# Reshaping a nanobody against a tail assembly protein

The target is a tail assembly protein, or possibly one domain of it, and the binder is a 120-residue nanobody.

Target sequence: MTAETDDKVVVRMEDLRRLGYCSGGVRAFFARRNMDYGAFLRDGIGEDELRATGDGMALAAIEEARNGRK

Starting nanobody: QVQLQESGGGLVQPGGSLRLSCTASESITSLSYMGWYRQISGKERELVARIFISLDPPDYSDSVKGRFTITRDNTKNTVYLQMNSLKRGDTAVYYCNAELVRGGRIINIWGQGTQVTVSS

The site combines helices and loops. The target's helices present Arg33, Asp43 and the acidic pair Asp48 and Glu49, with Ala52 a turn further on, while its loops supply Lys8, Val10, Arg12 and Met35. At the outset, the nanobody's CDR1 and CDR2 gather around the acidic pair, and CDR3 lies across Lys8, Val10 and Asp43. Numbering is sequential along each chain and follows no antibody scheme.

All structures and binding outcomes here are computed predictions, and none has been measured in an experiment. Each step alters the current lead, meaning the best design so far.

## 1. Gly104→Trp

Gly104, in CDR3, makes a backbone-to-backbone hydrogen bond with target Asp43. Tryptophan here is predicted to be deleterious, so the starting design remains the current lead. The variant cannot be placed reliably on the target. Perhaps the indole is too bulky, though there are no contacts to confirm it.

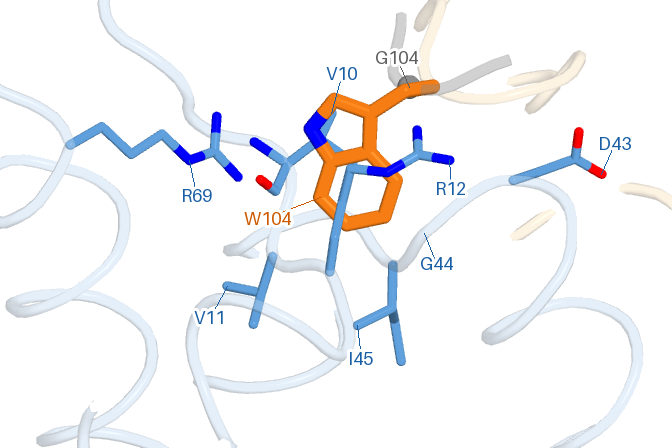
Gly104→Trp laid onto the earlier pose, with the old residue gray, the new one orange and target residues, including Val10, Arg12 and Asp43, blue. In every panel, a dashed line is a polar contact in that particular model; some don't hold up in repeat predictions, and the text doesn't count them.

## 2. Gly103→Thr/Gly104→His

Both CDR3 glycines hydrogen-bond to target Asp43 through their backbones. With threonine and histidine in their places, the modelled interaction gets stronger, and this becomes the current lead.

Both backbone bonds survive. His104 also packs against target Arg12 and Asp43 and hydrogen-bonds to the arginine. The loop seems to gain side-chain contact while keeping its footing, although the two changes are not tested separately.

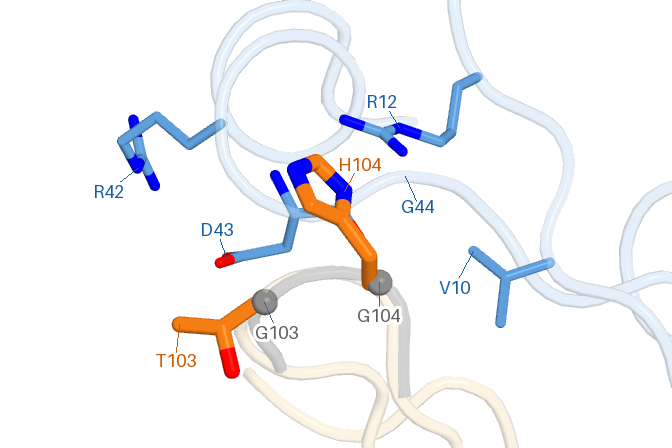
Gly103→Thr/Gly104→His beside target Val10, Arg12 and Asp43.

## 3. Arg102→Asn/Ile109→Leu

In CDR3, Arg102 only grazes target Asp43, and Ile109 has no consistent partner. The pair of changes is predicted to be strongly deleterious and is dropped. No dependable binding mode emerges. Such sparse contacts do not explain the loss, which might reflect the missing positive charge or an altered loop shape.

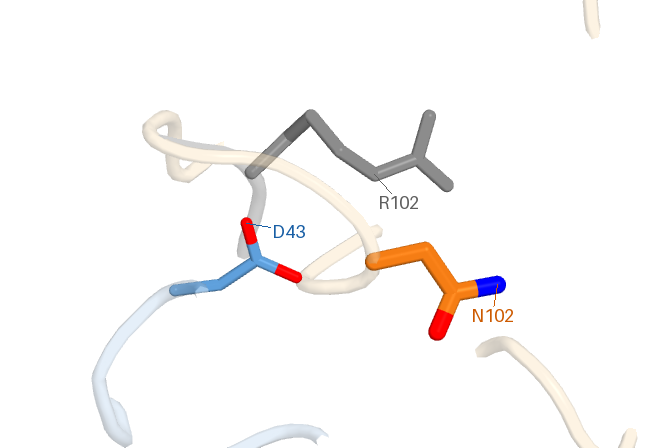
Arg102→Asn superimposed on the earlier pose, near target Asp43.

## 4. Tyr33→Phe

Tyr33 of CDR1 hydrogen-bonds to target Lys8 and Asp48 and rests against the latter. Removing its hydroxyl is predicted to be beneficial, and Phe33 is carried forward.

The ring now only brushes Asp48. Target Lys8 loses its salt bridge with binder Glu99, but also its unfavorable closeness to binder Arg50. Relief of that repulsion, or no longer having to desolvate a hydroxyl, may outweigh the lost bonds.

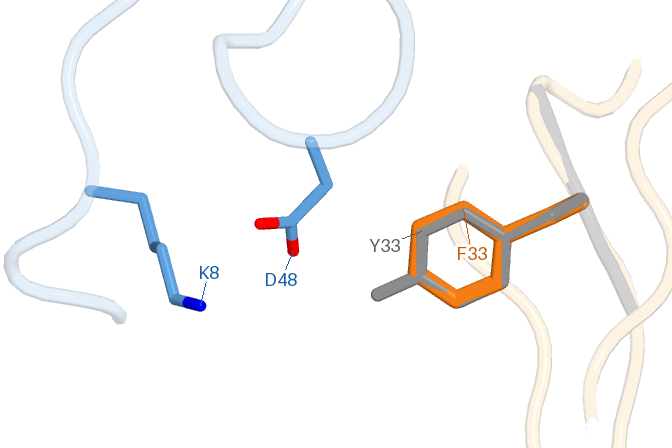
Tyr33→Phe with target Lys8 and Asp48.

## 5. Arg50→Tyr/Ile107→Val/Asn108→Tyr

Arg50 of CDR2 lies against target Asp48 and forms a salt bridge with it. In CDR3, Ile107 makes no lasting contact, and Asn108 skims target Thr2, Ala3 and Thr5. The modelled interaction gets much weaker, and the current lead stands. The variant has no convincing placement. Losing the salt bridge is a plausible cause, but any of the three changes could contribute.

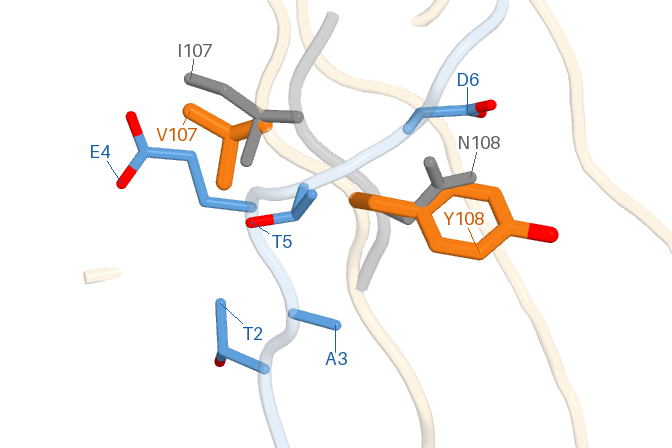
Ile107→Val/Asn108→Tyr overlaid on the earlier pose, alongside target Thr2 through Asp6.

## 6. Phe33→Gly/Ser54→Asp

Binder Phe33 lightly touches target Asp48, while Ser54 in CDR2 sits against target Met35. These changes are predicted to be strongly deleterious, and neither is kept. With no reliable complex to inspect, the reasons are guesses: glycine may leave CDR1 poorly supported, and aspartate brings negative charge toward an already acidic surface.

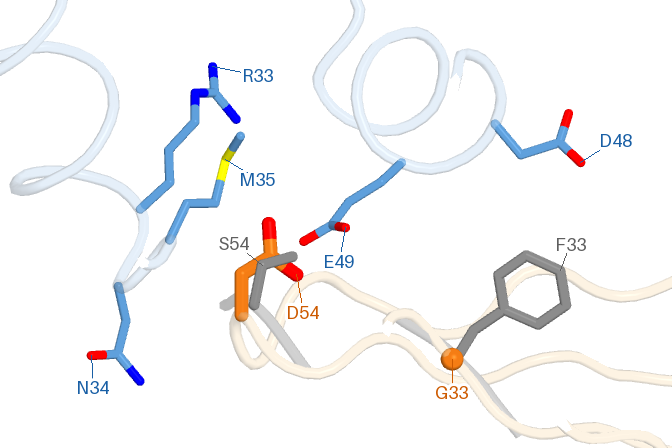
Phe33→Gly/Ser54→Asp laid onto the earlier pose, with target Met35, Asp48 and Glu49.

## 7. Phe52→Ser/Ile53→Trp/Thr103→Leu

In CDR2, Phe52 covers target Glu49 and Ala52, and Ile53 just reaches target Asn34 and Glu49. The backbone of binder Thr103 bonds to target Asp43. Replacing all three weakens the modelled interaction, so the variant is set aside.

Leu103 keeps the backbone bond, but Ser52 scarcely meets Glu49 and Trp53 finds no stable partner. Binder Leu55 and Asp56 lose their bonds to target Arg33, while binder Phe33 and Ser54 pick up Glu49. This suggests that CDR2 settles into a poorer position.

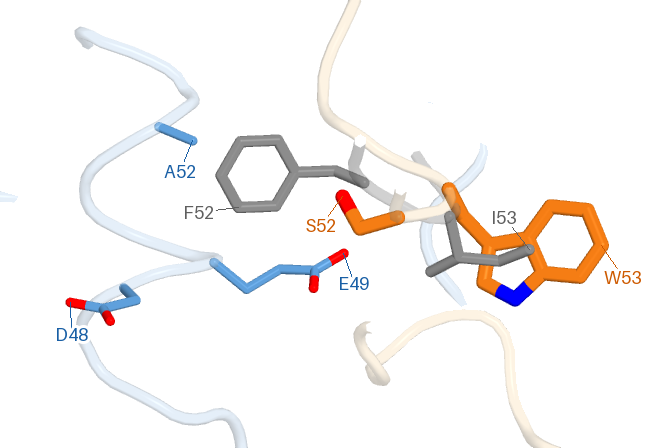
Phe52→Ser/Ile53→Trp opposite target Asp48, Glu49 and Ala52.

## 8. Phe52→Val

Here binder Phe52, lying over target Glu49 and Ala52, is changed alone. Valine is predicted to be deleterious, and the phenylalanine stays.

Val52 reaches Glu49 but not Ala52. Although its neighbors gain some contacts, binder Arg50 loses its salt bridge to target Asp48, and Leu55 its backbone bond to target Arg33. The broad ring probably sets how CDR2 sits on the helix, which a short branched side chain cannot reproduce.

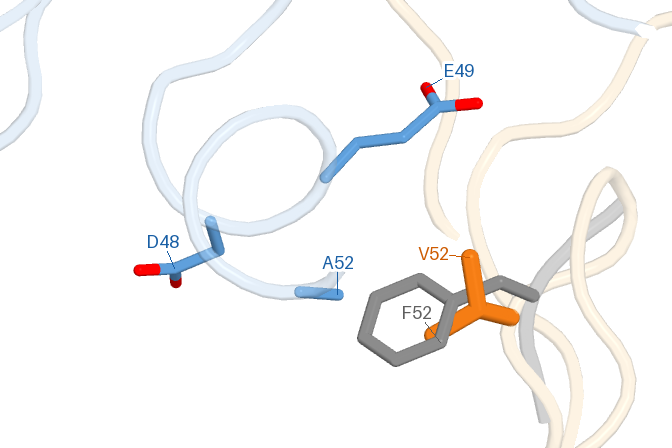
Phe52→Val with target Asp48, Glu49 and Ala52.

## 9. Arg50→Asn/Phe52→Leu/Arg102→Thr

Binder Arg50 pairs with target Asp48, Phe52 rests on target Glu49 and Ala52, and Arg102 grazes target Asp43. The modelled interaction becomes far weaker, leaving the current lead in place. No trustworthy pose is found. Removing two positive charges near aspartates, along with the ring, probably costs both attraction and fit, in unknown shares.

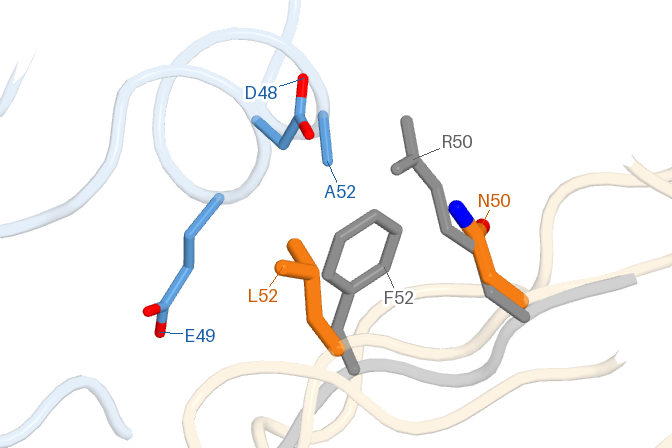
Arg50→Asn/Phe52→Leu superimposed on the earlier pose, facing target Asp48, Glu49 and Ala52.

## 10. Phe52→Gly/Thr103→Asp

Binder Phe52 contacts target Glu49 and Ala52, and Thr103 makes its backbone bond to target Asp43. This combination is predicted to be strongly deleterious and is discarded. The nanobody has no well-defined position afterward. Glycine removes the ring's packing, and Asp103 would put one carboxylate beside another, so either could be responsible.

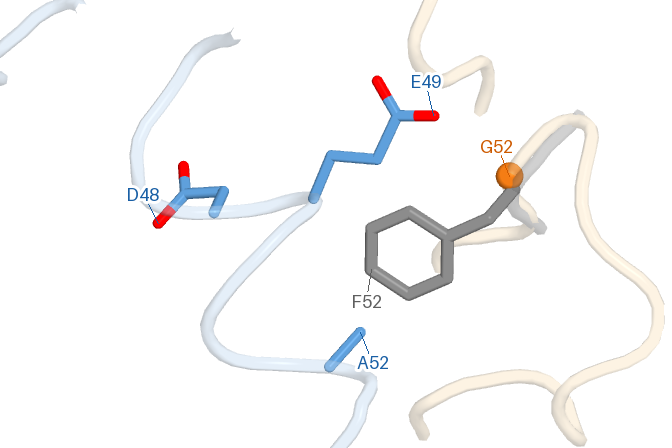
Phe52→Gly overlaid on the earlier pose, by target Asp48, Glu49 and Ala52.

## 11. Phe33→Ser

Binder Phe33 has only a glancing contact with target Asp48. With serine there, the modelled interaction gets much weaker, and Phe33 is retained. The variant cannot be docked with confidence. So slight a contact hardly accounts for this, and the ring more likely supports the binder's own loops in their binding arrangement.

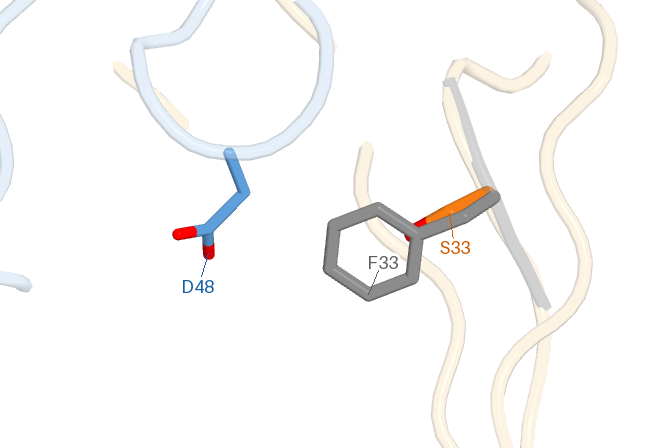
Phe33→Ser laid onto the earlier pose, next to target Asp48.

## 12. Asp56→Phe

Asp56 in CDR2 forms a salt bridge with target Arg33 and touches target Ala52 and Thr53. Phenylalanine is predicted to be beneficial and joins the current lead.

Phe56 packs against target Arg33, Met35 and Thr53, and binder Phe52 extends onto target Asp48. On the other hand, binder Leu55 loses its backbone bond to Arg33, and Arg50 again approaches target Lys8. The gain may come from the new packing, or from removing a carboxylate near the target's acidic helix.

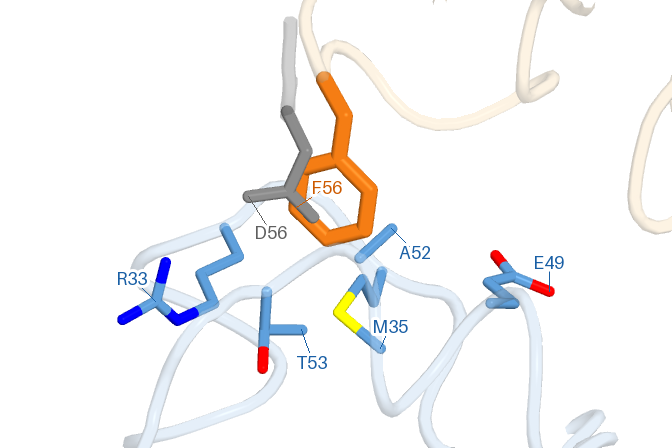
Asp56→Phe among target Arg33, Met35, Ala52 and Thr53.

## 13. Thr29→Ser/Pro57→Val/His104→Tyr

Thr29 in CDR1 and Pro57 in CDR2 make no persistent contact with the target. Binder His104 packs against and hydrogen-bonds to target Arg12 and Asp43. The modelled interaction gets much stronger, and all three changes are carried forward.

Tyr104 gives up the hydrogen bond to Arg12 but keeps the backbone bond with Asp43. It spreads over target Val10, Arg12, Arg42, Asp43 and Gly44, and hydrogen-bonds to the backbone of target Leu41. A longer ring with a polar tip appears to suit this patch. Ser29 and Val57 still lack partners, so tyrosine is the likeliest contributor, though their indirect effects cannot be excluded.

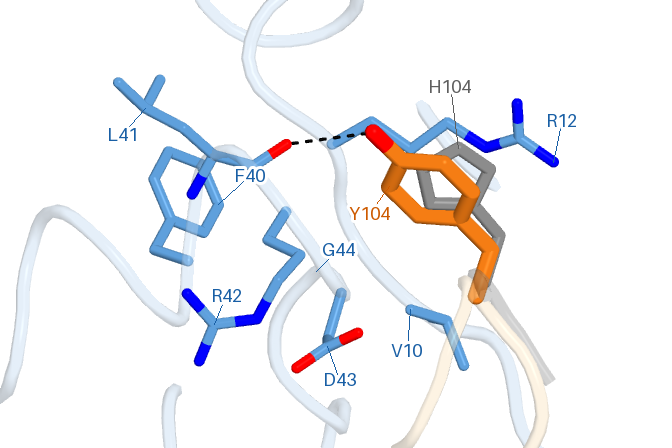
His104→Tyr with target Val10, Arg12 and Phe40 through Gly44.

## 14. Val101→Pro

Val101 in CDR3 leans on target Val10. Proline is predicted to be deleterious, so valine remains.

Pro101 actually touches more, adding target Gly44 and Ile45, and binder Glu99 regains its salt bridge with target Lys8. However, Tyr104 loses both Val10 and its bond to target Leu41. Proline's constrained backbone probably reshapes the loop at the tyrosine's expense.

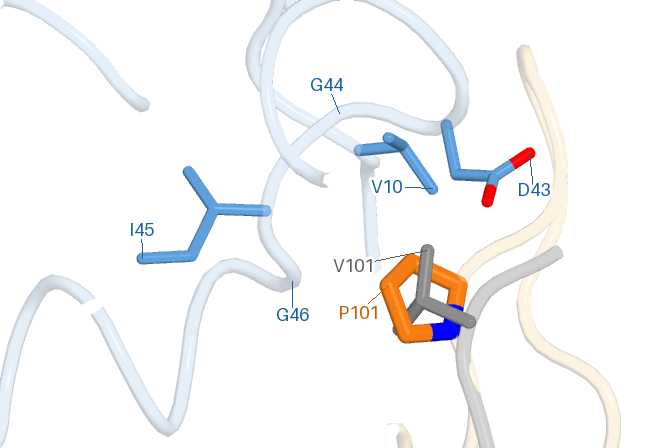
Val101→Pro near target Val10, Gly44 and Ile45.

## 15. Phe56→Asn

In the current lead, binder Phe56 no longer holds any steady contact with the target. Asparagine is predicted to be neutral, and the current lead is unchanged. Asn56 has no regular partner either, which suggests that the ring's earlier packing is dispensable in this setting.

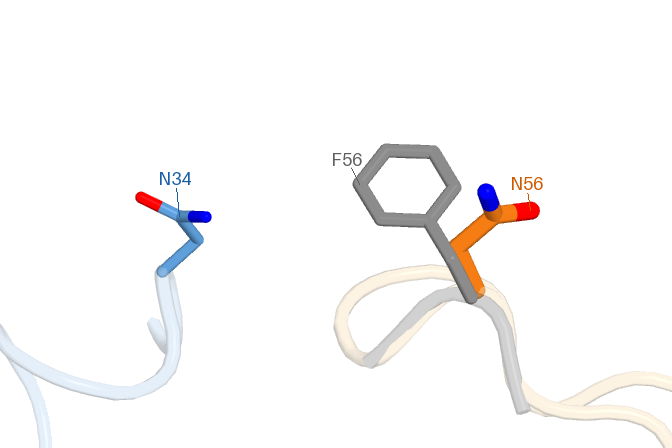
Phe56→Asn with target Asn34.

## 16. Ser32→Met/Phe52→Val/Ser54→Phe

Ser32 of CDR1 touches and hydrogen-bonds to target Glu49. Binder Phe52 spans target Asp48, Glu49 and Ala52, and Ser54 meets target Met35. A much weaker modelled interaction results, and the changes are dropped. No reliable pose remains. Val52 was already unfavorable alone, and enlarging two serines at the interface may add crowding.

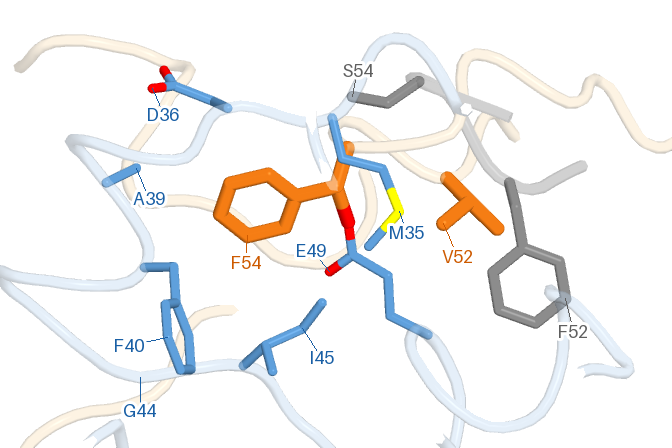
Phe52→Val/Ser54→Phe superimposed on the earlier pose, with target Met35, Phe40 and Glu49.

## 17. Phe56→Gly

Binder Phe56, still without a stable target contact, loses its side chain entirely. The modelled interaction stays about the same, and Phe56 is kept. Gly56 likewise engages nothing consistently. Taken with the asparagine result, this hints that step 12 owed more to losing aspartate than to gaining a ring, although the surrounding design has since changed.

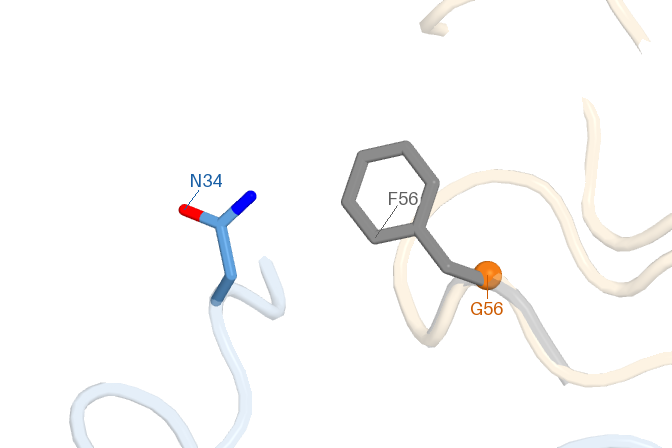
Phe56→Gly with target Asn34.

## 18. Thr103→Arg

Thr103 in CDR3 holds target Asp43 through a backbone hydrogen bond. Arginine is predicted to be neutral and is not adopted. It makes the same bond and forms no salt bridge with the aspartate, so this position seems to work mainly through its backbone.

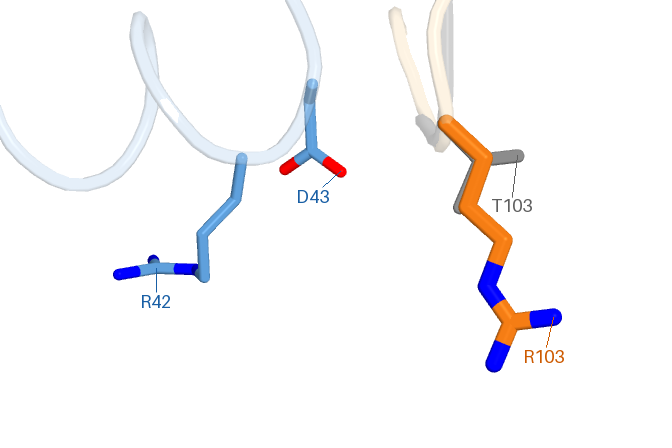
Thr103→Arg beside target Arg42 and Asp43.

## The final design and what the target wants

The best design overall comes from step 13 and carries Thr29→Ser/Tyr33→Phe/Asp56→Phe/Pro57→Val/Gly103→Thr/Gly104→Tyr relative to the start. Its modelled interaction is much stronger than the starting nanobody's, and its interface is predicted with confidence.

Final nanobody: QVQLQESGGGLVQPGGSLRLSCTASESISSLSFMGWYRQISGKERELVARIFISLFVPDYSDSVKGRFTITRDNTKNTVYLQMNSLKRGDTAVYYCNAELVRTYRIINIWGQGTQVTVSS

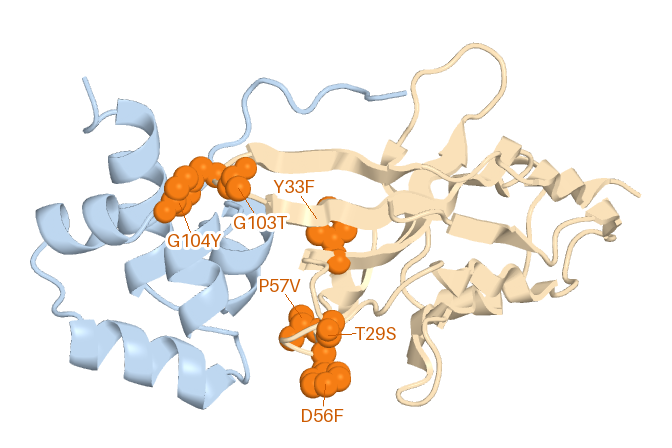
The whole final complex, with the target pale blue, the binder pale orange and side chains that differ from the start as orange spheres.

The predictions favor a binder that holds two patches. On the first, CDR3 bonds to target Asp43 through the backbones of positions 103 and 104, while Val101 and Ile106 supply aliphatic packing on target Val10. Position 103 accepts threonine or arginine. The best design has tyrosine at 104, lying against target Val10 and Arg12 and reaching the Leu41 backbone.

On the acidic helix, the favored arrangement has binder Arg50 paired with target Asp48, a phenylalanine at binder position 52, and a small polar Ser32 bonded to target Glu49. Binder Ser54 and Leu55 cover target Met35. Binder position 33 favors phenylalanine despite little direct contact, while position 56 tolerates uncharged residues of very different sizes.

The predictions argue against shrinking binder positions 33 or 52, and against aspartate at 56, proline at 101 and tryptophan at 104. Replacing Arg50 or Arg102, or adding aspartate at 54 or 103, also looks risky, though those changes were only seen in combinations.